# Editing a minibinder against Prochlorococcus PdeM

The target was the ligase-associated DNA damage response endonuclease PdeM from Prochlorococcus, possibly just one domain of it.

Target sequence: MNKSSFKFSWEDTLLEMLPSRALFLPETKELLICDIHLGKAEYFQQNGIPLTNNSDKNNFARIKKIVKKYSPENLIILGDLFHSKYSIDKTLQKKVEDLPELLKTNVELVLGNHDVGCDIKNIKIVDIRKTKNITFSHEPVNLENNKTLNICGHYHPKIYLKNNGDKLSFRCFAMDKTKNTLFLPAFGDLTGGYPCKKSFKKWAIVSEEEIIEIKS

Starting minibinder, 89 residues: SAAEAEARRELSKVFSPEQVDIILRALAILKNGSGDFEIEDEDDPDDDPDSPENLAADAVEYFLTSMGPDSPVSRRIQEAIRRFLRSPN

In silico complex, binder last:
């Protein structure tokens, strides 16, 4: 069996969890990512912290790679596209504004905590995105309907394994079944993460090509 | 096993022997659901995300999941991990 994705359905909607830290809806060709935190190195440099890395370049390259593979009609960013609005320079803003043309896809931003007040051309910007049976948001929202799935980011879910000082971590998708809420892993390279409640169903990204459903 | 030996050889090209052992034990736990690692709960009050242990764990995760452009070394590591995860118990 090919384990390069984990496929499941929610109320007749097909979803694919990808080891590339993304979720794909093949029927509508929607590709979802979150918590990219562009401009993180710039933000720390402006605050006197010398940080030398290629995080933004690597994140853009990974976006290009996923989009080339899945050919989505929409790239949907579930918030925290930027690390801070104060670290957005003209070069970064131009790169983001050029994404729809470069990627040959529509780009939509569902606003996150760090994106408030941004004015980015060529990208659709909304506070929340709803379809018939899925609500897309940055933070989890309360649903009044038990047939609706909330898909969101914000929490940067990771699985942390420990034994006598040995520690390892993996980014994961996490589902709170009591609230019908699916949390995506953070996409950005320099993002940290947090452990989840043991009651959450989890799918671990363990390599560039492998995602594992965690049996509990 | 043969898959484990292959994964150990390929991972050793990038990671120390101690790191390779930790990686393989963690992958086995995630694959099989049993082993000597505990999965942390969100309520661990002593967890410092910037501790050396957490930074090291996050660095290993980064290399395993984001090794970058295709190269013969990276490709062999990814294939070895895949074979290990898909091998019988």
């Amino acid at each position: 069996m090919n384990k390069s994705s984990f496929k499941f359905s929610w109320e007749d909607t097909l979803l694919e969890m990808l080891p590339s830290r993304a979720l794909f809806l093949p029927e509508t060709k929607e590709l979802l990512i979150c918590d990219i935190h562009l401009g993180k190195a710039e933000y720390f440099q402006q605050n006197g912290i010398p940080l030398t890395n290629n995080s933004d370049k690597n994140n853009f390259a990974r976006i290009k790679k996923i989009v080339k593979k899945y050919s989505p009609e929409n790239l949907i960013i579930l918030g925290d596209l930027f690390h801070s609005k104060y670290s957005i320079d003209k070069t970064l803003q131009k790169k983001v504004e050029d994404l729809p043309e470069l990627l040959k896809t529509n780009v939509e931003l569902v606003l996150g905590n760090h994106d408030v007040g941004c004015d980015i051309k060529n990208i659709k910007i909304v506070d929340i995105r709803k379809t018939k049976n899925i609500t897309f948001s940055h933070e989890p929202v309360n649903l009044e309907n038990n047939k609706t799935l909330n898909i969101c980011g914000h929490y940067h879910p990771k699985i942390y394994l420990k034994n006598n000082g040995d520690k390892l971590s993996f980014r994961c998708f996490a589902m709170d079944k009591t609230k019908n809420t699916l949390f995506l892993p953070a996409f950005g390279d320099l993002t940290g993460g947090y452990p989840c409640k043991k009651s959450f169903k989890k799918w671990a990204i363990v390599s560039e090509e492998e995602i594992i459903e965690i049996k509990s | 096993s043969a898959a484990e030996a292959e994964a150990r050889r390929e991972l050793s090209k990038v990671f120390s022997p101690e790191q390779v052992d930790i990686i393989l034990r963690a992958l086995a736990i995630l694959k099989n659901g049993s082993g000597d690692f505990e999965i942390e709960d969100e309520d661990d009050p002593d967890d410092d995300p910037d501790s050396p242990e957490n930074l090291a764990a996050d660095a290993v995760e980064y290399f395993l999941t984001s090794m970058g452009p295709d190269s013969p070394v990276s490709r062999r590591i990814q294939e070895a991990i895949r074979r290990f995860l898909r091998s019988p118990n």

The site centred on the target's strands from Lys158 to Arg171 and from Ala204 to Ile214, where hydrophobic side chains lay among charged ones. The binder covered it with helices 2, 3 and 4 and a long loop. All structures and outcomes here were computed, and none was measured. Each step was compared with the parent sequence, meaning the best design up to that point.

## 1. R25H and N54I

Binder Arg25, in helix 2, formed a salt bridge with target Asp166, and Asn54, in helix 3, hydrogen-bonded to target Lys167. The pair was predicted to be tolerated, with no clear gain, and was not kept. His25 made no lasting contact, while Ile54 rested against target Tyr160. Either the polar contacts mattered little or the new packing offset their loss.

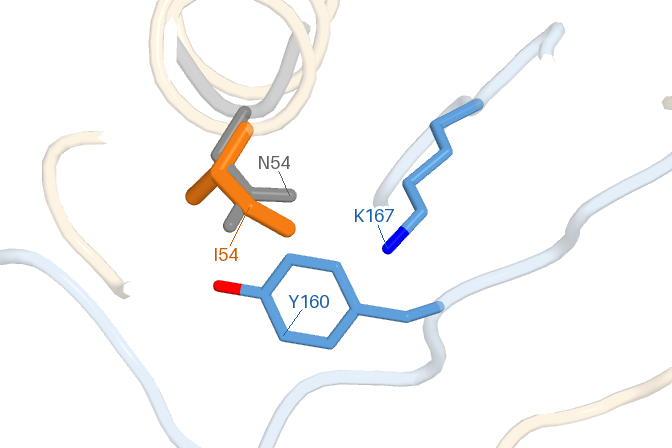
N54I with target Tyr160 and Lys167, showing the old side chain in gray, the new one in orange and target residues in blue. Throughout, dashed lines are the polar contacts of just the one model drawn; the discussion ignores those that don't recur across predictions.

## 2. E61Y

Binder Glu61, in helix 3, made salt bridges with target Lys158 and Arg171. The edit was predicted to be severely damaging, and the complex could no longer be modelled reliably. A bulky, neutral ring was probably a poor replacement for a carboxylate between positive charges.

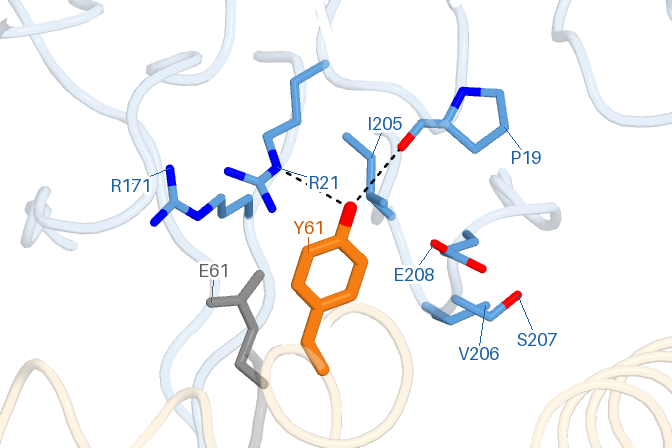
E61Y with nearby target residues, including Arg21, Arg171 and Val206.

## 3. E38T and L64K

Both binder residues made backbone hydrogen bonds, loop residue Glu38 with target Lys162 and helix 3 residue Leu64 with target Glu208. The calculation strongly disfavored the pair and gave no trustworthy binding arrangement. Lysine may have been unsuitable at a hydrophobic helix position, but the edits were not tested separately.

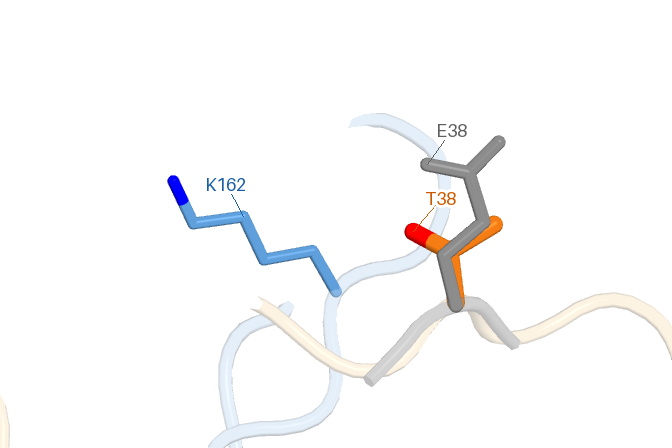
E38T with target Lys162.

## 4. E38Q and D58G

Binder Glu38 paired its backbone with target Lys162, while Asp58, in helix 3, had a salt bridge to target Lys158 and a hydrogen bond to target Ser169. Predicted affinity hardly moved, so the parent sequence stayed. Gln38 preserved the backbone pairing, and Gly58 reached Ser169 through its own backbone. Neither acidic side chain appeared essential.

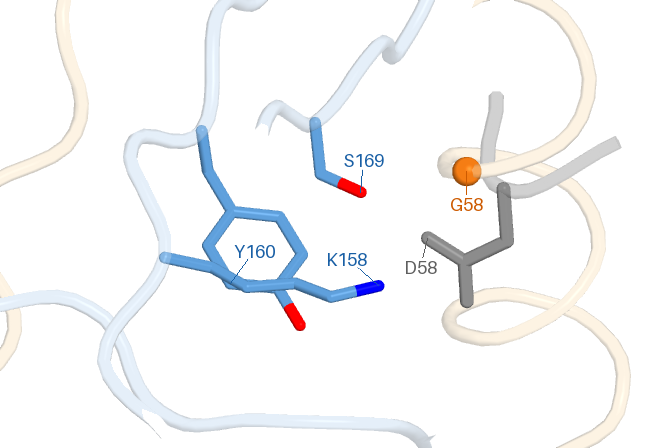
D58G with target Lys158, Tyr160 and Ser169.

## 5. Y62E

Binder Tyr62, in helix 3, lay against target Asp189. This edit was expected to enhance affinity and was carried forward. Glu62 formed salt bridges with target Arg21 and Arg171 and a hydrogen bond to the backbone of target Leu190. These apparently outweighed both the nearby negative charge of Asp189 and the loss of binder Ser66's hydrogen bond to Arg21.

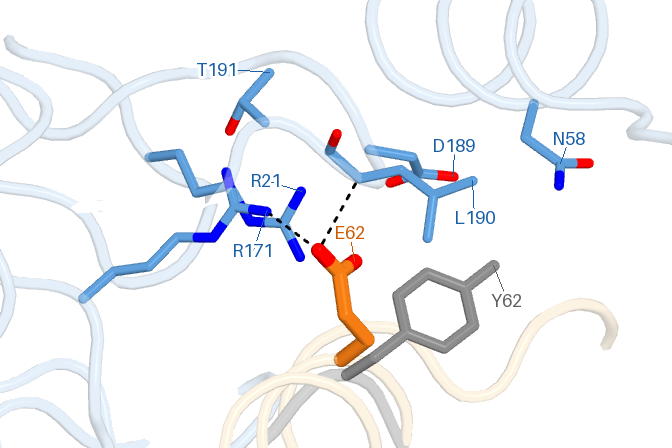
Y62E with target residues including Arg21, Arg171, Asp189 and Leu190.

## 6. I22Q and E61F

Binder Ile22, in helix 2, touched target Asp166 and Leu168, and Glu61 still bridged target Lys158 and Arg171. Together the edits were expected to reduce affinity sharply, and no dependable model of the complex emerged. Another aromatic residue at position 61 could explain this, as in step 2, though Gln22 may have contributed.

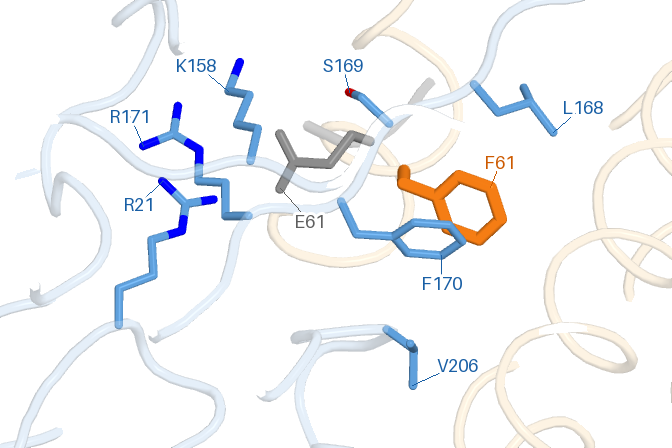
E61F with target residues including Lys158, Phe170 and Arg171.

## 7. E42L and M67I

In the binder's loops, Glu42 paired its backbone with target Cys196 and touched target Lys197, while the backbone of Met67 hydrogen-bonded to target Glu208. The calculation disfavored the pair. Leu42 kept its backbone bond, but Ile67 only grazed Glu208. That weakened contact or the loss of an acid beside Lys197 could have been responsible.

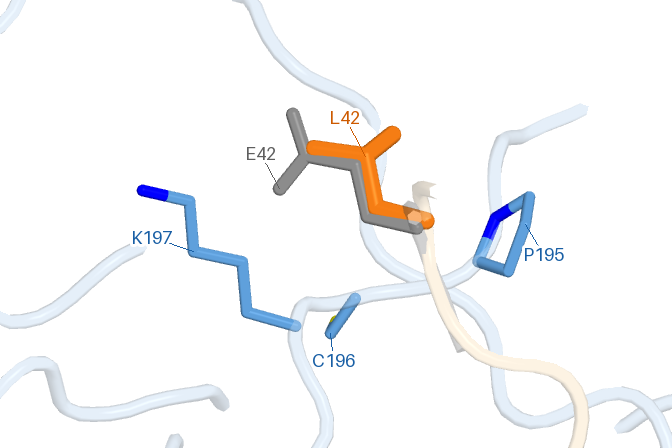
E42L with target Pro195, Cys196 and Lys197.

## 8. P69A

Binder Pro69 sat in a loop with no persistent target contact. Alanine was predicted to be tolerated without benefit and was not adopted. It also stayed clear of the target, and a new hydrogen bond from binder Glu42 to target Tyr155 brought no evident advantage.

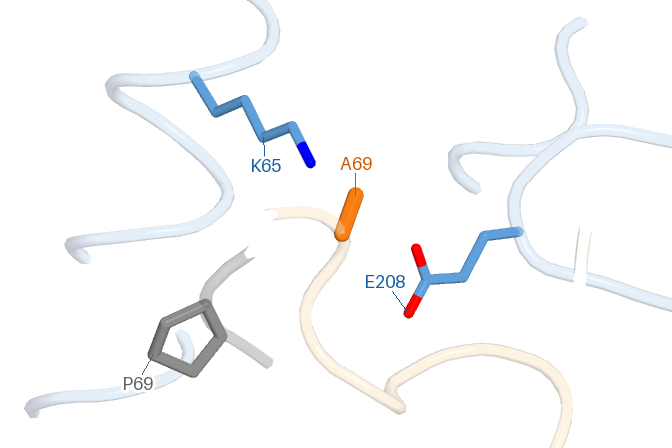
P69A with target Lys65 and Glu208, the old binder overlaid on the new pose.

## 9. M67N

Binder Met67 hydrogen-bonded to target Glu208 through its backbone. The calculation rated asparagine about equal, leaving the parent sequence unchanged. Asn67 touched Glu208 without that bond, which suggested that the bond was dispensable and that its loss alone was an unlikely explanation for step 7.

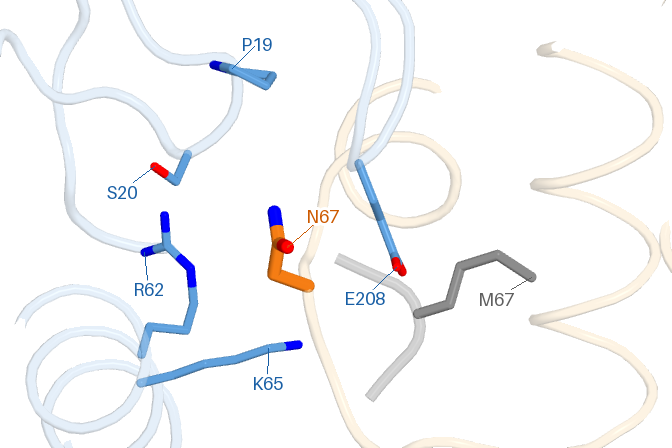
M67N with target residues including Arg62, Lys65 and Glu208, the old binder overlaid on the new pose.

## 10. D36N

Binder Asp36, in the long loop, hydrogen-bonded to target Asn163. The edit was predicted to be neutral and was set aside. Asn36 had no regular partner on the target, so this polar contact probably contributed little.

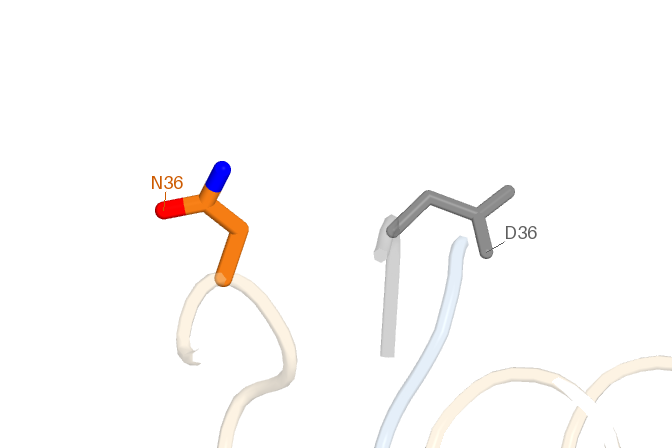
D36N with the old binder overlaid on the new pose and no target residue near enough to draw.

## 11. L30Y

Binder Leu30, in helix 2, nestled among target Leu161, Phe170 and Ile214. Tyrosine was predicted to be highly damaging, leaving the binder's placement uncertain. This hydrophobic patch likely had no room for a larger ring with a polar hydroxyl.

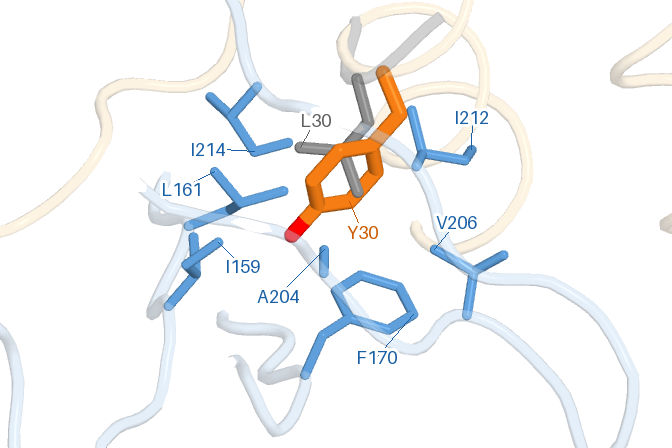
L30Y with target residues including Leu161, Phe170 and Ile214.

## 12. I29V

Binder Ile29, in helix 2, made no sustained contact with the target. The calculation favored valine, and this design became the parent sequence. Val29 did not engage the target either. Elsewhere, binder Glu42 and Ser66 gained hydrogen bonds to target Tyr155 and Asp189, respectively, while Glu62 lost its bridge to target Arg21 and Leu64 its backbone bond. These mixed changes did not explain the result.

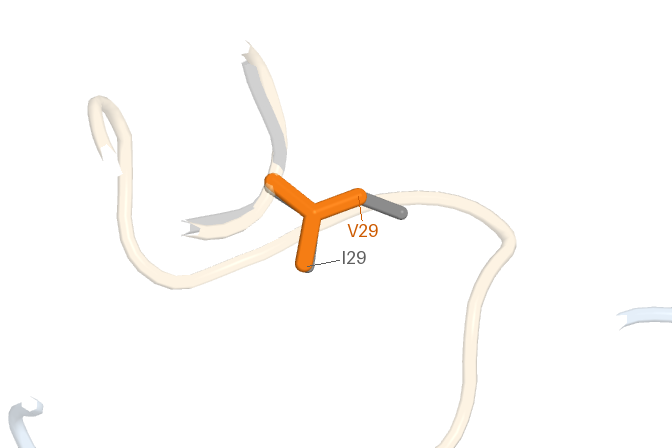
I29V, with no target residue near enough to draw.

## 13. D41E and L85I

Binder loop residue Asp41 touched target Lys198, and Leu85, in helix 4, touched target Glu210 and Ile212. No real change in affinity was expected, and neither edit was retained. Glu41 stayed against Lys198, while Ile85 met target Val206 and Ile212. Both edits preserved side-chain character, which probably explained the tolerance.

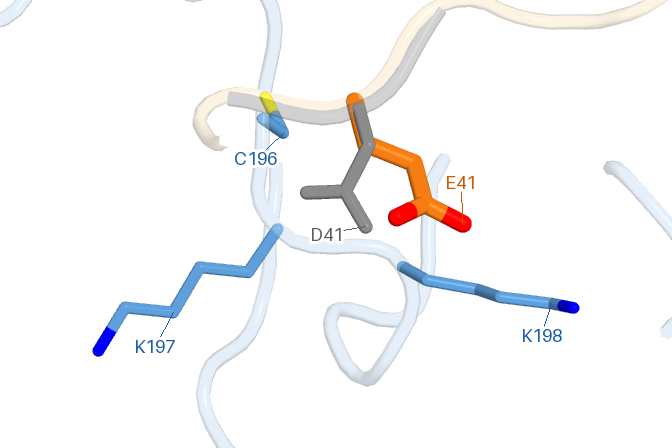
D41E with target Cys196, Lys197 and Lys198.

## 14. F37E

Binder Phe37, in the long loop, lay across target Leu161, Lys162, Asn163 and Asp166. Glutamate was expected to reduce affinity. Glu37 lost those contacts, and neighbouring Asp36 let go of Asn163. The ring had probably anchored this stretch of loop, a role ill suited to an acid near Asp166.

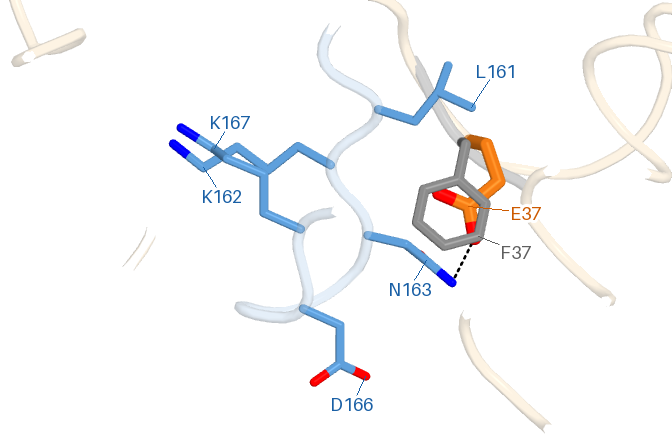
F37E with target Leu161, Lys162, Asn163, Asp166 and Lys167.

## 15. L64E

Binder Leu64 now made only light contact with target Phe170 and Val206 through Glu208. The edit was predicted to be very damaging. The binder shifted, and Glu64 sat near the like charge of Glu208. Repulsion may have contributed, but the lysine variant in step 3 had also fared badly, alongside E38T. A need for an uncharged, hydrophobic residue would fit both results.

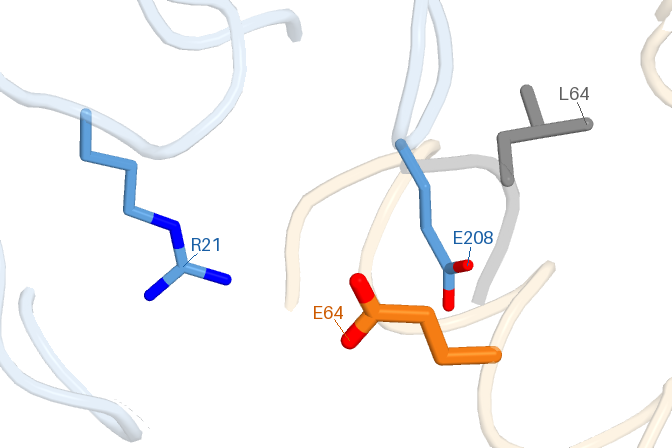
L64E with target Arg21 and Glu208, the old binder overlaid on the new pose.

## 16. A57P

Binder Ala57, in helix 3, fitted against target Lys167 and Leu168. The calculation weighed heavily against proline. Pro57 lost those contacts, and binder Asn54 lost its hydrogen bond to Lys167. Proline lacks the amide hydrogen needed within a helix, so it probably distorted this central part of the binder.

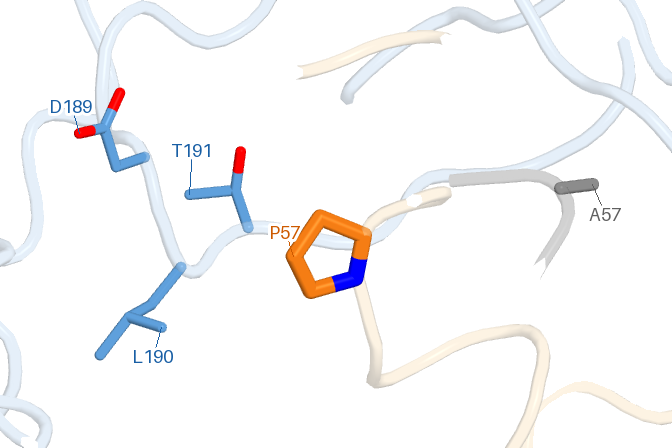
A57P with target Asp189, Leu190 and Thr191, the old binder overlaid on the new pose.

## 17. Q78F

Binder Gln78, in helix 4, hydrogen-bonded to the backbone of target Glu208. Phenylalanine was expected to reduce affinity substantially. Phe78 touched target Ser207, Glu208 and Glu209 but could not supply that bond. A hydrophobic ring was likely a poor match for this polar, acidic turn.

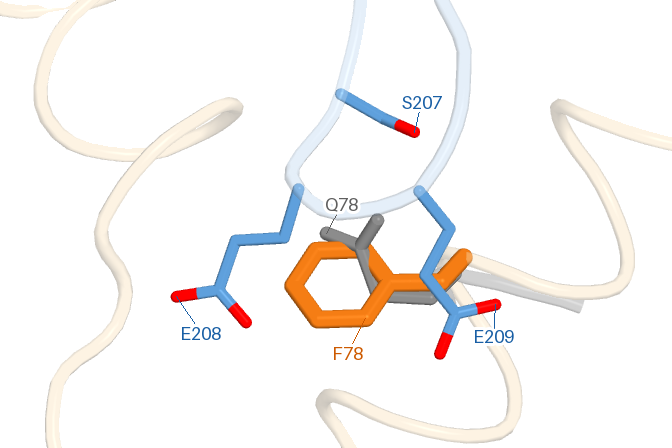
Q78F with target Ser207, Glu208 and Glu209.

## 18. E40V and V60I

Binder loop residue Glu40 paired its backbone with target Tyr160, touched target Lys162 and made a salt bridge with target Lys167. Val60, in helix 3, contacted target Leu168. The pair was predicted to be advantageous and was kept.

Val40 gave up the salt bridge, retained the backbone pairing and added contact with target Pro195, while Ile60 stayed against Leu168. Binder Glu62 regained its bridge to target Arg21 and Leu64 its backbone bond, although Glu42 lost its hydrogen bonds. Valine suits strand-like backbones and isoleucine offers more hydrophobic surface, so either edit could have helped.

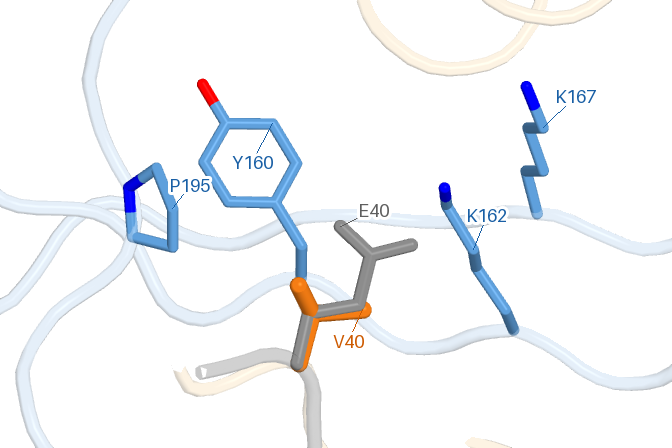
E40V with target Tyr160, Lys162, Lys167 and Pro195.

## The best design and what the predictions favored

The best design carried I29V, E40V, V60I and Y62E. The calculation favored it strongly over the start and modelled its interface with confidence.

Final sequence: SAAEAEARRELSKVFSPEQVDIILRALAVLKNGSGDFEIVDEDDPDDDPDSPENLAADAIEEFLTSMGPDSPVSRRIQEAIRRFLRSPN

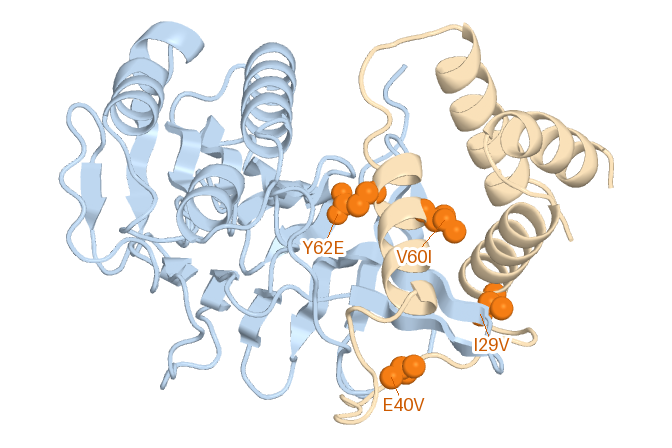
The final complex, with the target in pale blue, the binder in pale orange and side chains that differ from the start as orange spheres.

The predictions favored acidic residues at binder positions 61 and 62, facing target Lys158, Arg171 and Arg21. They also favored hydrophobic cover for target Leu161, Leu168 and Phe170, with leucine at binder position 30, phenylalanine at 37 and an aliphatic residue at 60. Binder positions 38 and 40 supplied backbone pairing with target Lys162 and Tyr160, and Val40 was favored in combination with Ile60. Among the residues tried, alanine suited binder position 57, leucine 64, and hydrogen-bonding glutamine 78. Valine was preferred at 29 for unclear reasons, and the polar contacts of binder residues 25, 36, 54 and 58 appeared more negotiable.

The predictions argued against aromatic replacements at binder positions 30, 61 and 78, an acid at 37, a charge at 64, and proline at 57 in the middle of the helix.